Student: How can a small helical protein grip a surface where oily side chains, which favour burial, lie among charged ones that favour water? The target is a DUF86 domain-containing protein, and the binder has 76 residues.

Target: MRSEQERLDDILQAIIRIKQYTAKHIFERDKLTQDGILYQLLIIGEAVRSLPSDFREKYAYIPWTSIIGMRNILIHEYFAINIEIVWGVVAQKLPELSDNIKKILKQIS

Starting binder: MSEARRVFLEARRELTRAARRRSRGKPGGKRIDVYLRLMYFEMDLGNVYERVRDPRRAARLIRRLAERARREIESL

Modelled complex:
């Protein structure tokens, strides 16, 4: 429970940092900003991987497996990543993930 | 386990299998593209599952969305 809360908090903080990095459109072509976003996606994947499998099964509506899959590919294929798709995930899906994680945190606190 | 939950979990498994097939033997850029698309669709499925209160309607919507998502993944 306490360790699970810490991993969920890690996910939320990483999402916050990604949102800060994407606050201005000029960063979209900036390599440093792109690397920061990709690093935070790796952090999210690690936090998910560290959650117990029974915890992930309890909250099955979260796409835990594909988040872990993303992290595994980012580690091995960092320089081959299609940044346009990453920006789609950031813009469209991370806010939804954040809301769902916050909901879980309220349930377990 | 409700019918909606069973349909949802099976849909996610089928999409994951499709993504594995589509990404097998591909360079990393293609593989990450496939898995990001998978994550995108899985979140849409999760939203239907969580927010649609009628289990029969949720199951129908999940099946339709999953079929479309599978076709899109297989065509990448």
């Amino acid at each position: 429970m306490r360790s699970e809360q810490e991993r969920l908090d890690d996910i939320l903080q990483a999402i916050i940092r990604i949102k800060q990095y994407t606050a201005k459109h000029i960063f979209e072509r900036d390599k440093l900003t792109q690397d920061g976003i990709l690093y935070q996606l790796l952090i999210i994947g690690e936090a998910v991987r560290s959650l117990p499998s029974d915890f992930r099964e309890k909250y099955a509506y979260i796409p835990w497996t594909s988040i872990i899959g993303m992290r595994n590919i980012l580690i091995h294929e960092y320089f081959a990543i299609n940044i346009e798709i990453v920006w789609g995930v950031v813009a469209q899906k991370l806010p939804e993930l954040s809301d769902n994680i916050k909901k879980i945190l309220k349930q377990i606190s | 386990m409700s019918e909606a939950r069973r349909v949802f979990l099976e849909a996610r498994r089928e999409l994951t299998r499709a993504a594995r097939r589509r990404s097998r033997g591909k360079p990393g850029g293609k593989r990450i593209d496939v898995y990001l698309r998978l994550m995108y669709f899985e979140m849409d499925l999760g939203n239907v599952y969580e927010r649609v209160r009628d289990p029969r309607r949720a199951a129908r919507l999940i099946r339709r969305l999953a079929e479309r998502a599978r076709r899109e993944i297989e065509s990448l």

Tutor: Every structure and binding outcome here is computed, and none is measured. Swaps are always in the binder, and each trial is compared with the best design so far. The starting design has no reliably predicted position on the target, so its contacts are unknown.

Student: Is S2D, in the binder's opening loop, predicted to be favourable or unfavourable for binding?

Tutor: Neither; it looks neutral. The added negative charge leaves the placement uncertain, and the starting design stays.

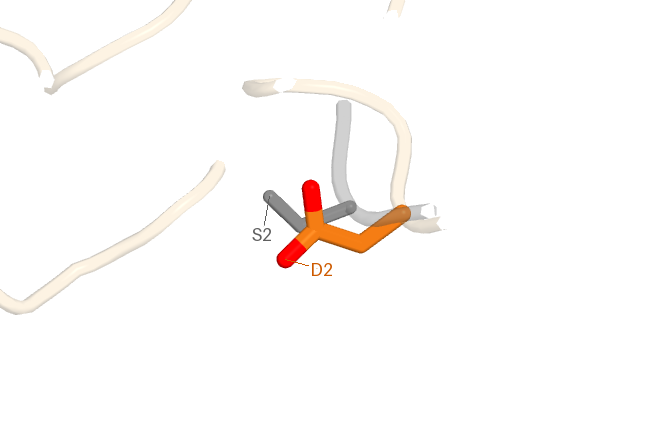
Binder swap S2D, with no target residue near enough to draw; close-ups show old side chains gray, new ones orange and target residues blue. Dashes in these pictures mark polar contacts in a single prediction; the text counts only contacts that most of the models share.

Student: How do R5K and F8Y in helix 1, with E50M in helix 2, rate for predicted affinity?

Tutor: Negative, most likely. Neither design docks convincingly, so no contact explains it.

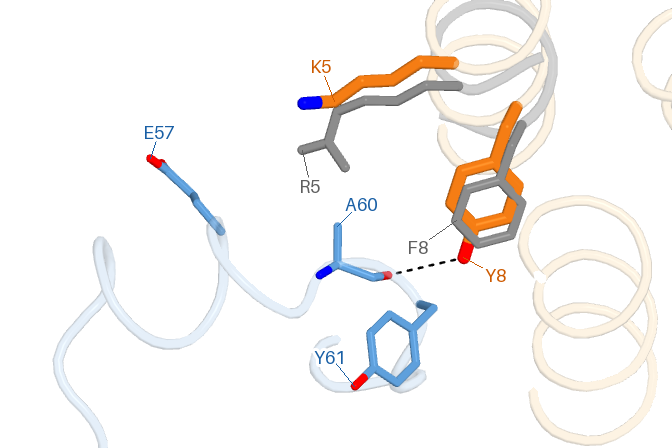
F8Y and R5K, with target E57, A60 and Y61.

Student: Weaker or stronger: the binder with Y35M, L36M and D44Q, all in helix 2?

Tutor: Weaker, by prediction. A ring, a branched side chain and a charge give way to flexible, neutral ones, but without a dependable complex the cause is unclear.

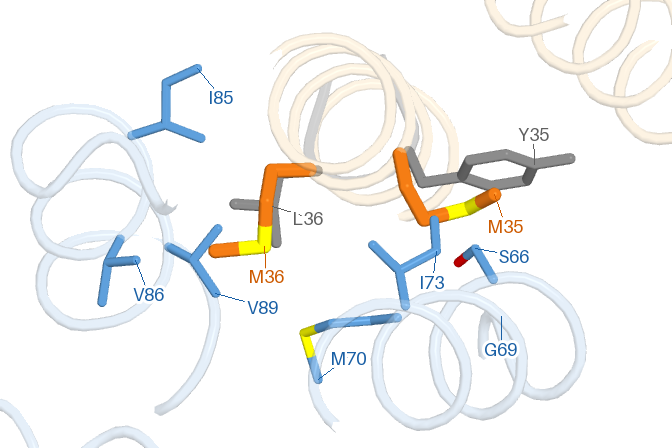
L36M and Y35M, with target residues including M70, I73 and V89.

Student: Say we put R12M in helix 1, and D33M and M39D in helix 2. Gain, loss, or no real change?

Tutor: A predicted loss. Two charges go and another appears, with the binder's position still unresolved.

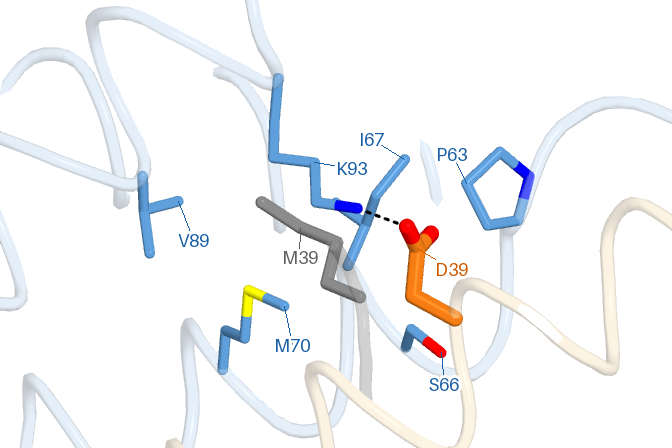
M39D, with target residues including P63, I67 and M70.

Student: Are R12I in helix 1 and L36K and N47L in helix 2 favourable together?

Tutor: Unfavourable in the model. Rearranging oily and polar side chains this way yields no trustworthy interface to interpret.

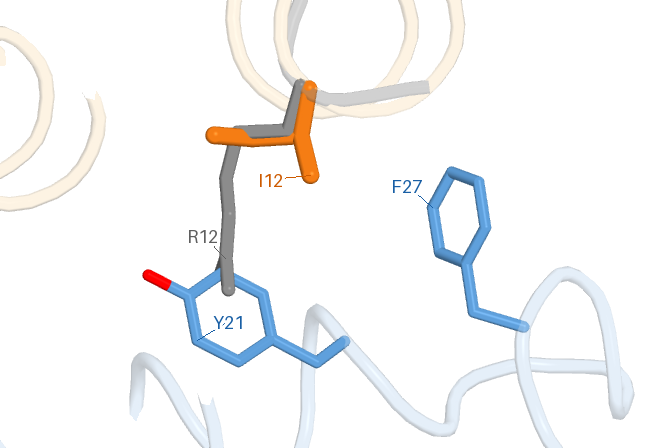
R12I, with target Y21 and F27, the old binder overlaid on the new pose.

Student: How would you rate D33W, R37I and E42F, along helix 2?

Tutor: Most likely negative for predicted affinity. Three charged residues turn hydrophobic, yet the binder finds no definite site.

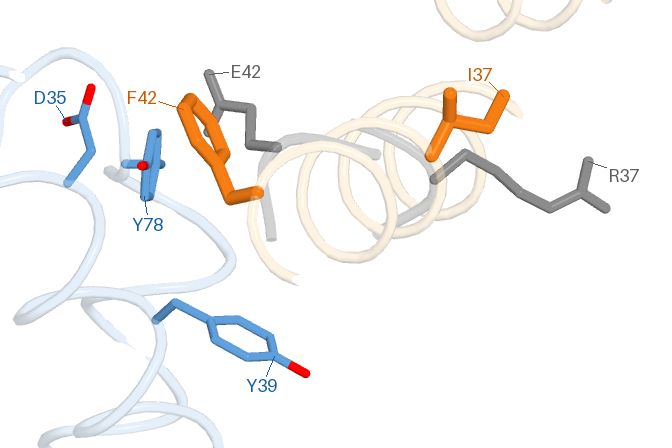
E42F and R37I, with target D35, Y39 and Y78, the old binder overlaid on the new pose.

Student: Weaker or stronger with L36Q alone?

Tutor: Predicted weaker. The polar amide seems to serve less well than leucine, though both placements are too uncertain to say why.

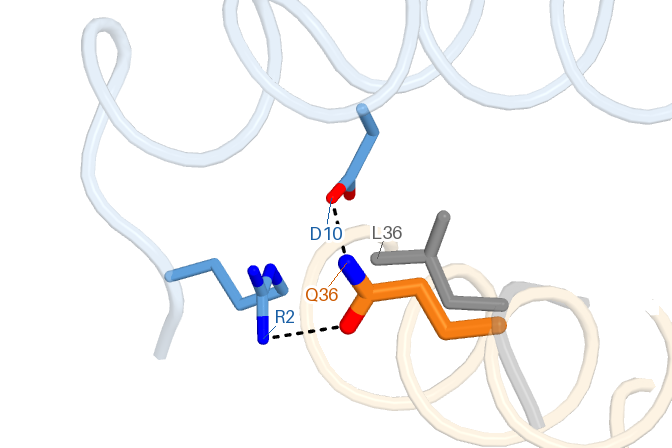
L36Q, with target R2 and D10, the old binder overlaid on the new pose.

Student: And F8Y by itself: gain, loss, or no real change?

Tutor: A computed loss. The only addition is a hydroxyl, and no reliable contacts account for its cost. The starting design remains the best so far.

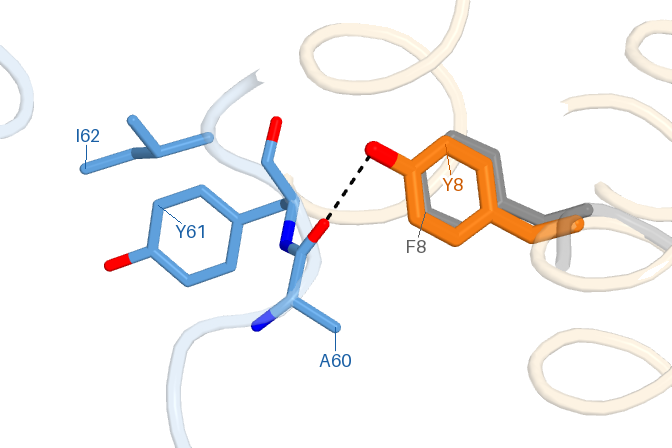
F8Y, with target A60, Y61 and I62.

Student: Are I32L, Y35W and M39W, along one face of helix 2, favourable or unfavourable?

Tutor: Favourable, and the predicted complex is now credible. Binder L32 rests against target M70, I73, I81 and I85, while W35 lies over target T65, S66, G69 and I73. Binder W39 nestles among target P63, S66, I67, M70, V89, K93, L94 and L97, with a backbone hydrogen bond to S66. The broad rings probably bury oily surface, and the target's glycine leaves room for one. No swap earns the credit alone, and all three carry forward.

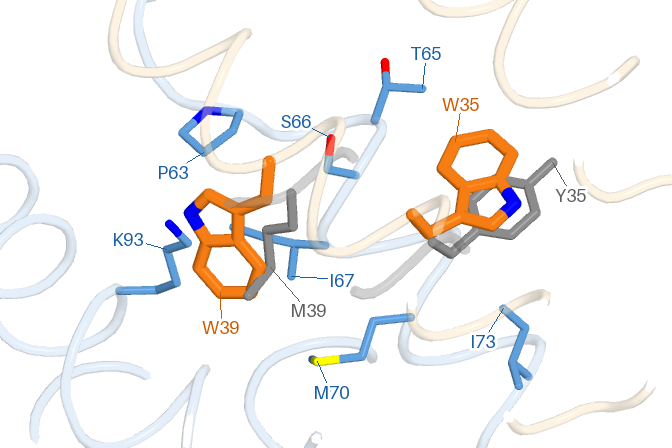
M39W and Y35W, with target residues including P63, S66, M70 and I73.

Student: Binder F8 touches target A60, L32 sits by target M70, I73, I81 and I85, and L36 meets target M70, I85 and V89. How do F8L, L32Y and L36I rate?

Tutor: Strongly negative for predicted affinity, and the placement becomes uncertain. Tyrosine may crowd the patch, or isoleucine's branching may fit poorly, but their effects cannot be separated from the loss of the F8 ring.

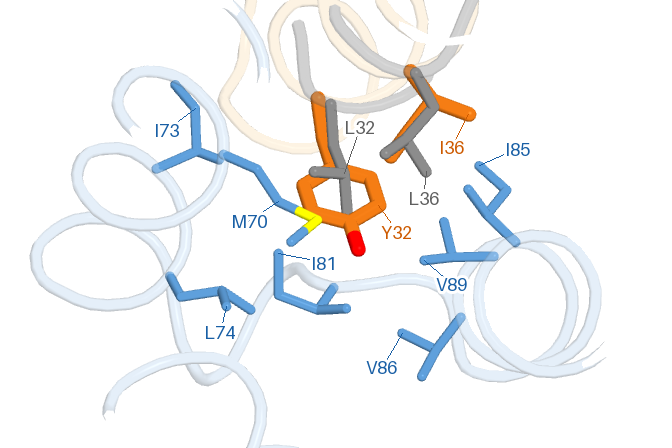
L32Y and L36I, with target residues including M70, I81, I85 and V89.

Student: Binder P27, in a loop, has no lasting contact, L36 lies against target M70, I85 and V89, and L38 grazes target S66. Weaker or stronger with P27R, L36Y and L38Y?

Tutor: Weaker in the prediction, with no settled docking. Tyrosine could be too bulky at 36, or losing proline could loosen the loop.

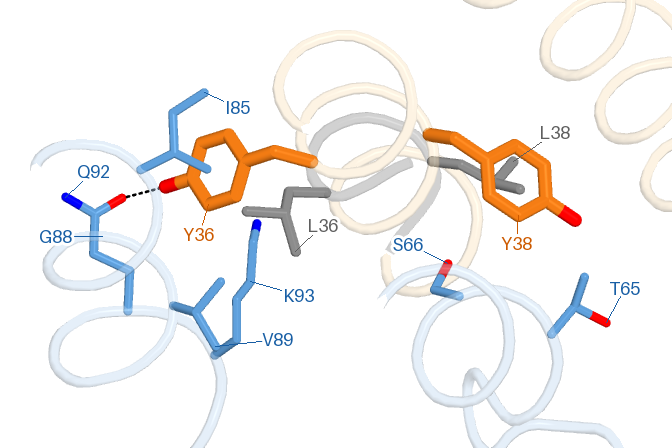
L36Y and L38Y, with target residues including S66, I85 and V89.

Student: Binder R12 hydrogen-bonds to the target's A60 backbone, and Y40 leans on target K93. Binder E42 touches target P63 and hydrogen-bonds to S66, backbone included. Gain or loss with R12D, Y40F and E42G?

Tutor: A modelled loss, leaving the complex in doubt. Aspartate cannot stand in for arginine as a hydrogen-bond donor, and glycine removes a side chain while tending to destabilise helices. Either might contribute.

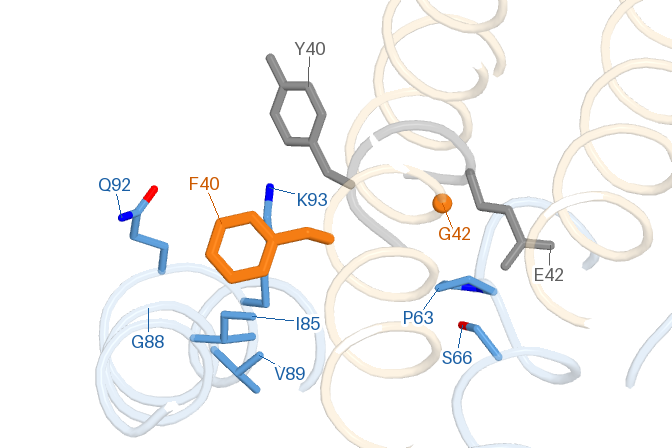
Y40F and E42G, with target residues including P63, S66 and K93.

Student: Binder F8 meets target A60, L38 brushes target S66, and E50 rests on target Y61. Are F8I, L38M and E50S favourable?

Tutor: Predicted unfavourable, with no dependable placement. Every replacement of F8 so far appears in a poorer design, so its plain ring may suit this spot, though only tyrosine appears alone.

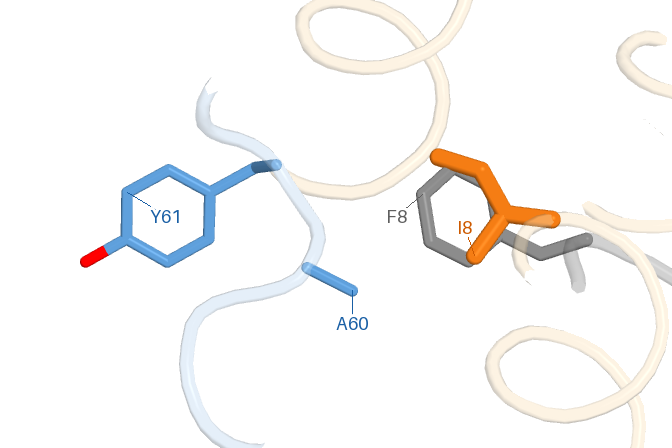
F8I, with target A60 and Y61.

Student: Binder D33, near the start of helix 2, only skims target I85. How does D33P rate?

Tutor: Strongly positive for predicted affinity, and it carries forward. P33 sits more fully against I85. Binder G29 gains a backbone hydrogen bond to target E77, while binder R5 loses its bond to the target's E57 backbone. Proline is often tolerated in a helix's first turn, and here it may help position the neighbouring loop.

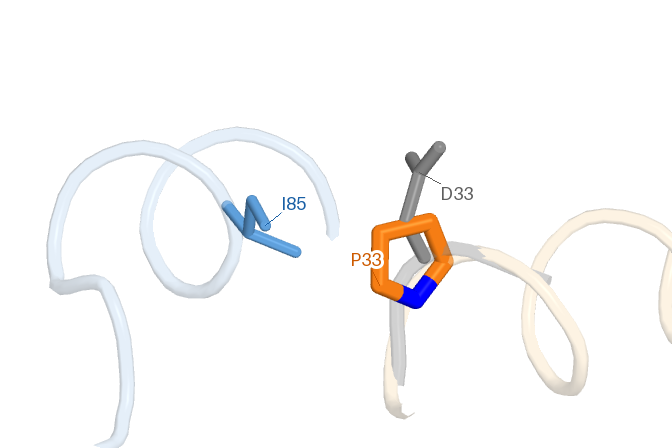
D33P, with target I85.

Student: Binder G28 lightly touches target E77. Binder R31 lies against target I73 and forms a salt bridge with E77, and M43 contacts target P63 and E96. Weaker or stronger with G28R, R31M and M43F?

Tutor: Much weaker, by prediction, and the docking turns unreliable. Methionine cannot keep the salt bridge, and a rigid ring at 43 may fit badly. The new arginine's part is unknown.

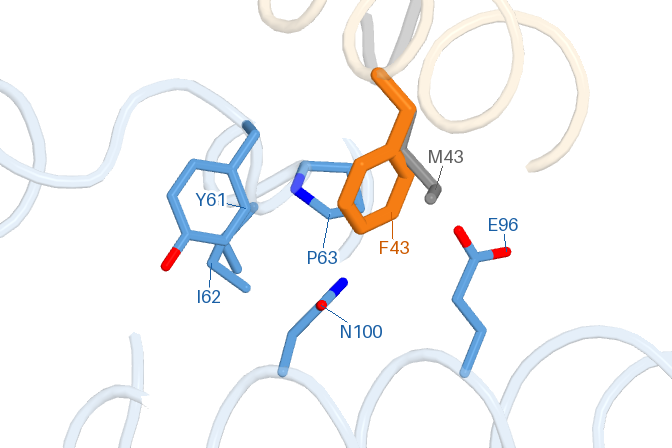
M43F, with target residues including P63 and E96, the variant overlaid on the earlier design's pose.

Student: Binder G28 still just reaches target E77, E50 touches target Y61, and R68 in helix 3 has no consistent partner. Gain or loss with G28K, E50N and R68E?

Tutor: A predicted gain, and all three stay. K28 lies against target E77, N50 keeps the Y61 contact, and E68 remains without a steady partner. Binder R5 regains its bond to the target's E57 backbone. Positive charge beside E77 plausibly helps, although no salt bridge appears for K28, and arginine there is part of a much poorer design. The other swaps may matter as much.

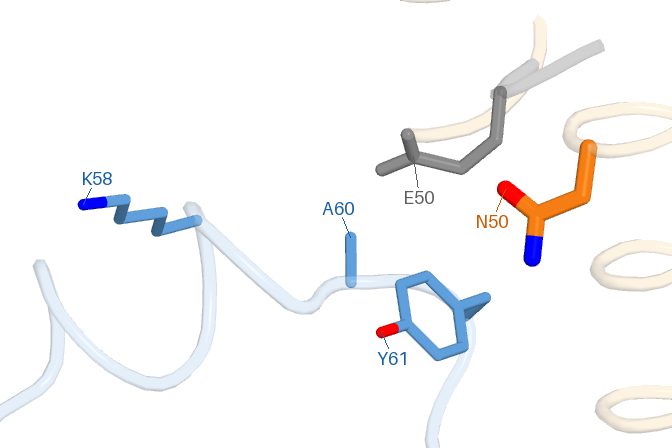
E50N, with target K58, A60 and Y61.

Student: Binder T16, in helix 1, touches target T65. Binder L32 contacts target M70, I73, I81 and I85, and P33 rests on I85. Are T16I, L32I and P33D favourable or unfavourable?

Tutor: Favourable in the model, and they are kept. I16 stays against target T65, I32 trades target I85 for L74, and D33 only grazes I85. Binder L36 gains target V86 and loses K93, while binder R51 forms a salt bridge with target E96. A slight resettling of the interface may be responsible. Positions 32 and 33 are back to their starting residues, so neither leucine nor proline is essential here, and the contacts do not fully explain why proline's earlier large benefit can be spared.

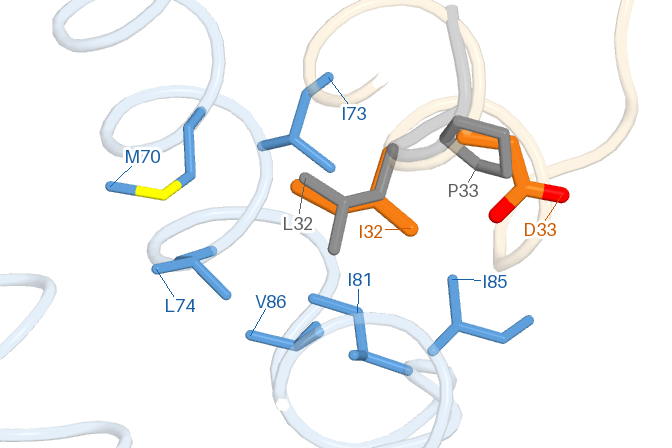
L32I and P33D, with target residues including M70, L74, I81 and I85.

Student: Which design is best overall?

Tutor: This last one, which has a confidently modelled interface and is predicted to bind far better than the start. It carries T16I, G28K, Y35W, M39W, E50N and R68E.

Final binder: MSEARRVFLEARRELIRAARRRSRGKPKGKRIDVWLRLWYFEMDLGNVYNRVRDPRRAARLIRRLAEEARREIESL

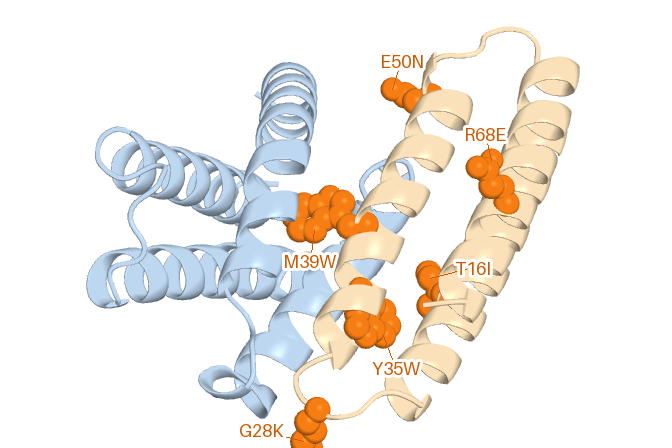
The final complex, with the target pale blue, the binder pale orange and side chains that differ from the start as orange spheres.

Student: What does this target want from a binder?

Tutor: The predictions favour a hydrophobic face on helix 2. Binder W39 reaches among target P63, I67, M70, L94 and L97, and W35 covers target G69 and I73. Beside them, isoleucine or leucine at 32 and leucine at 36 meet the oily patch around target M70. Binder F8, I16, Y40 and M43 extend the packing.

Around that core, they favour matched polar partners: binder R31 and K28 by target E77, N47 and R51 by target E96, E42 by target S66, and R5 and R12 by the target backbone at E57 and A60.

They count against replacing binder F8 or L36, putting tyrosine at 32, or stripping the charged side chains from 12, 31 and 42. Most of those warnings come from combined swaps, so they are tentative for any single position.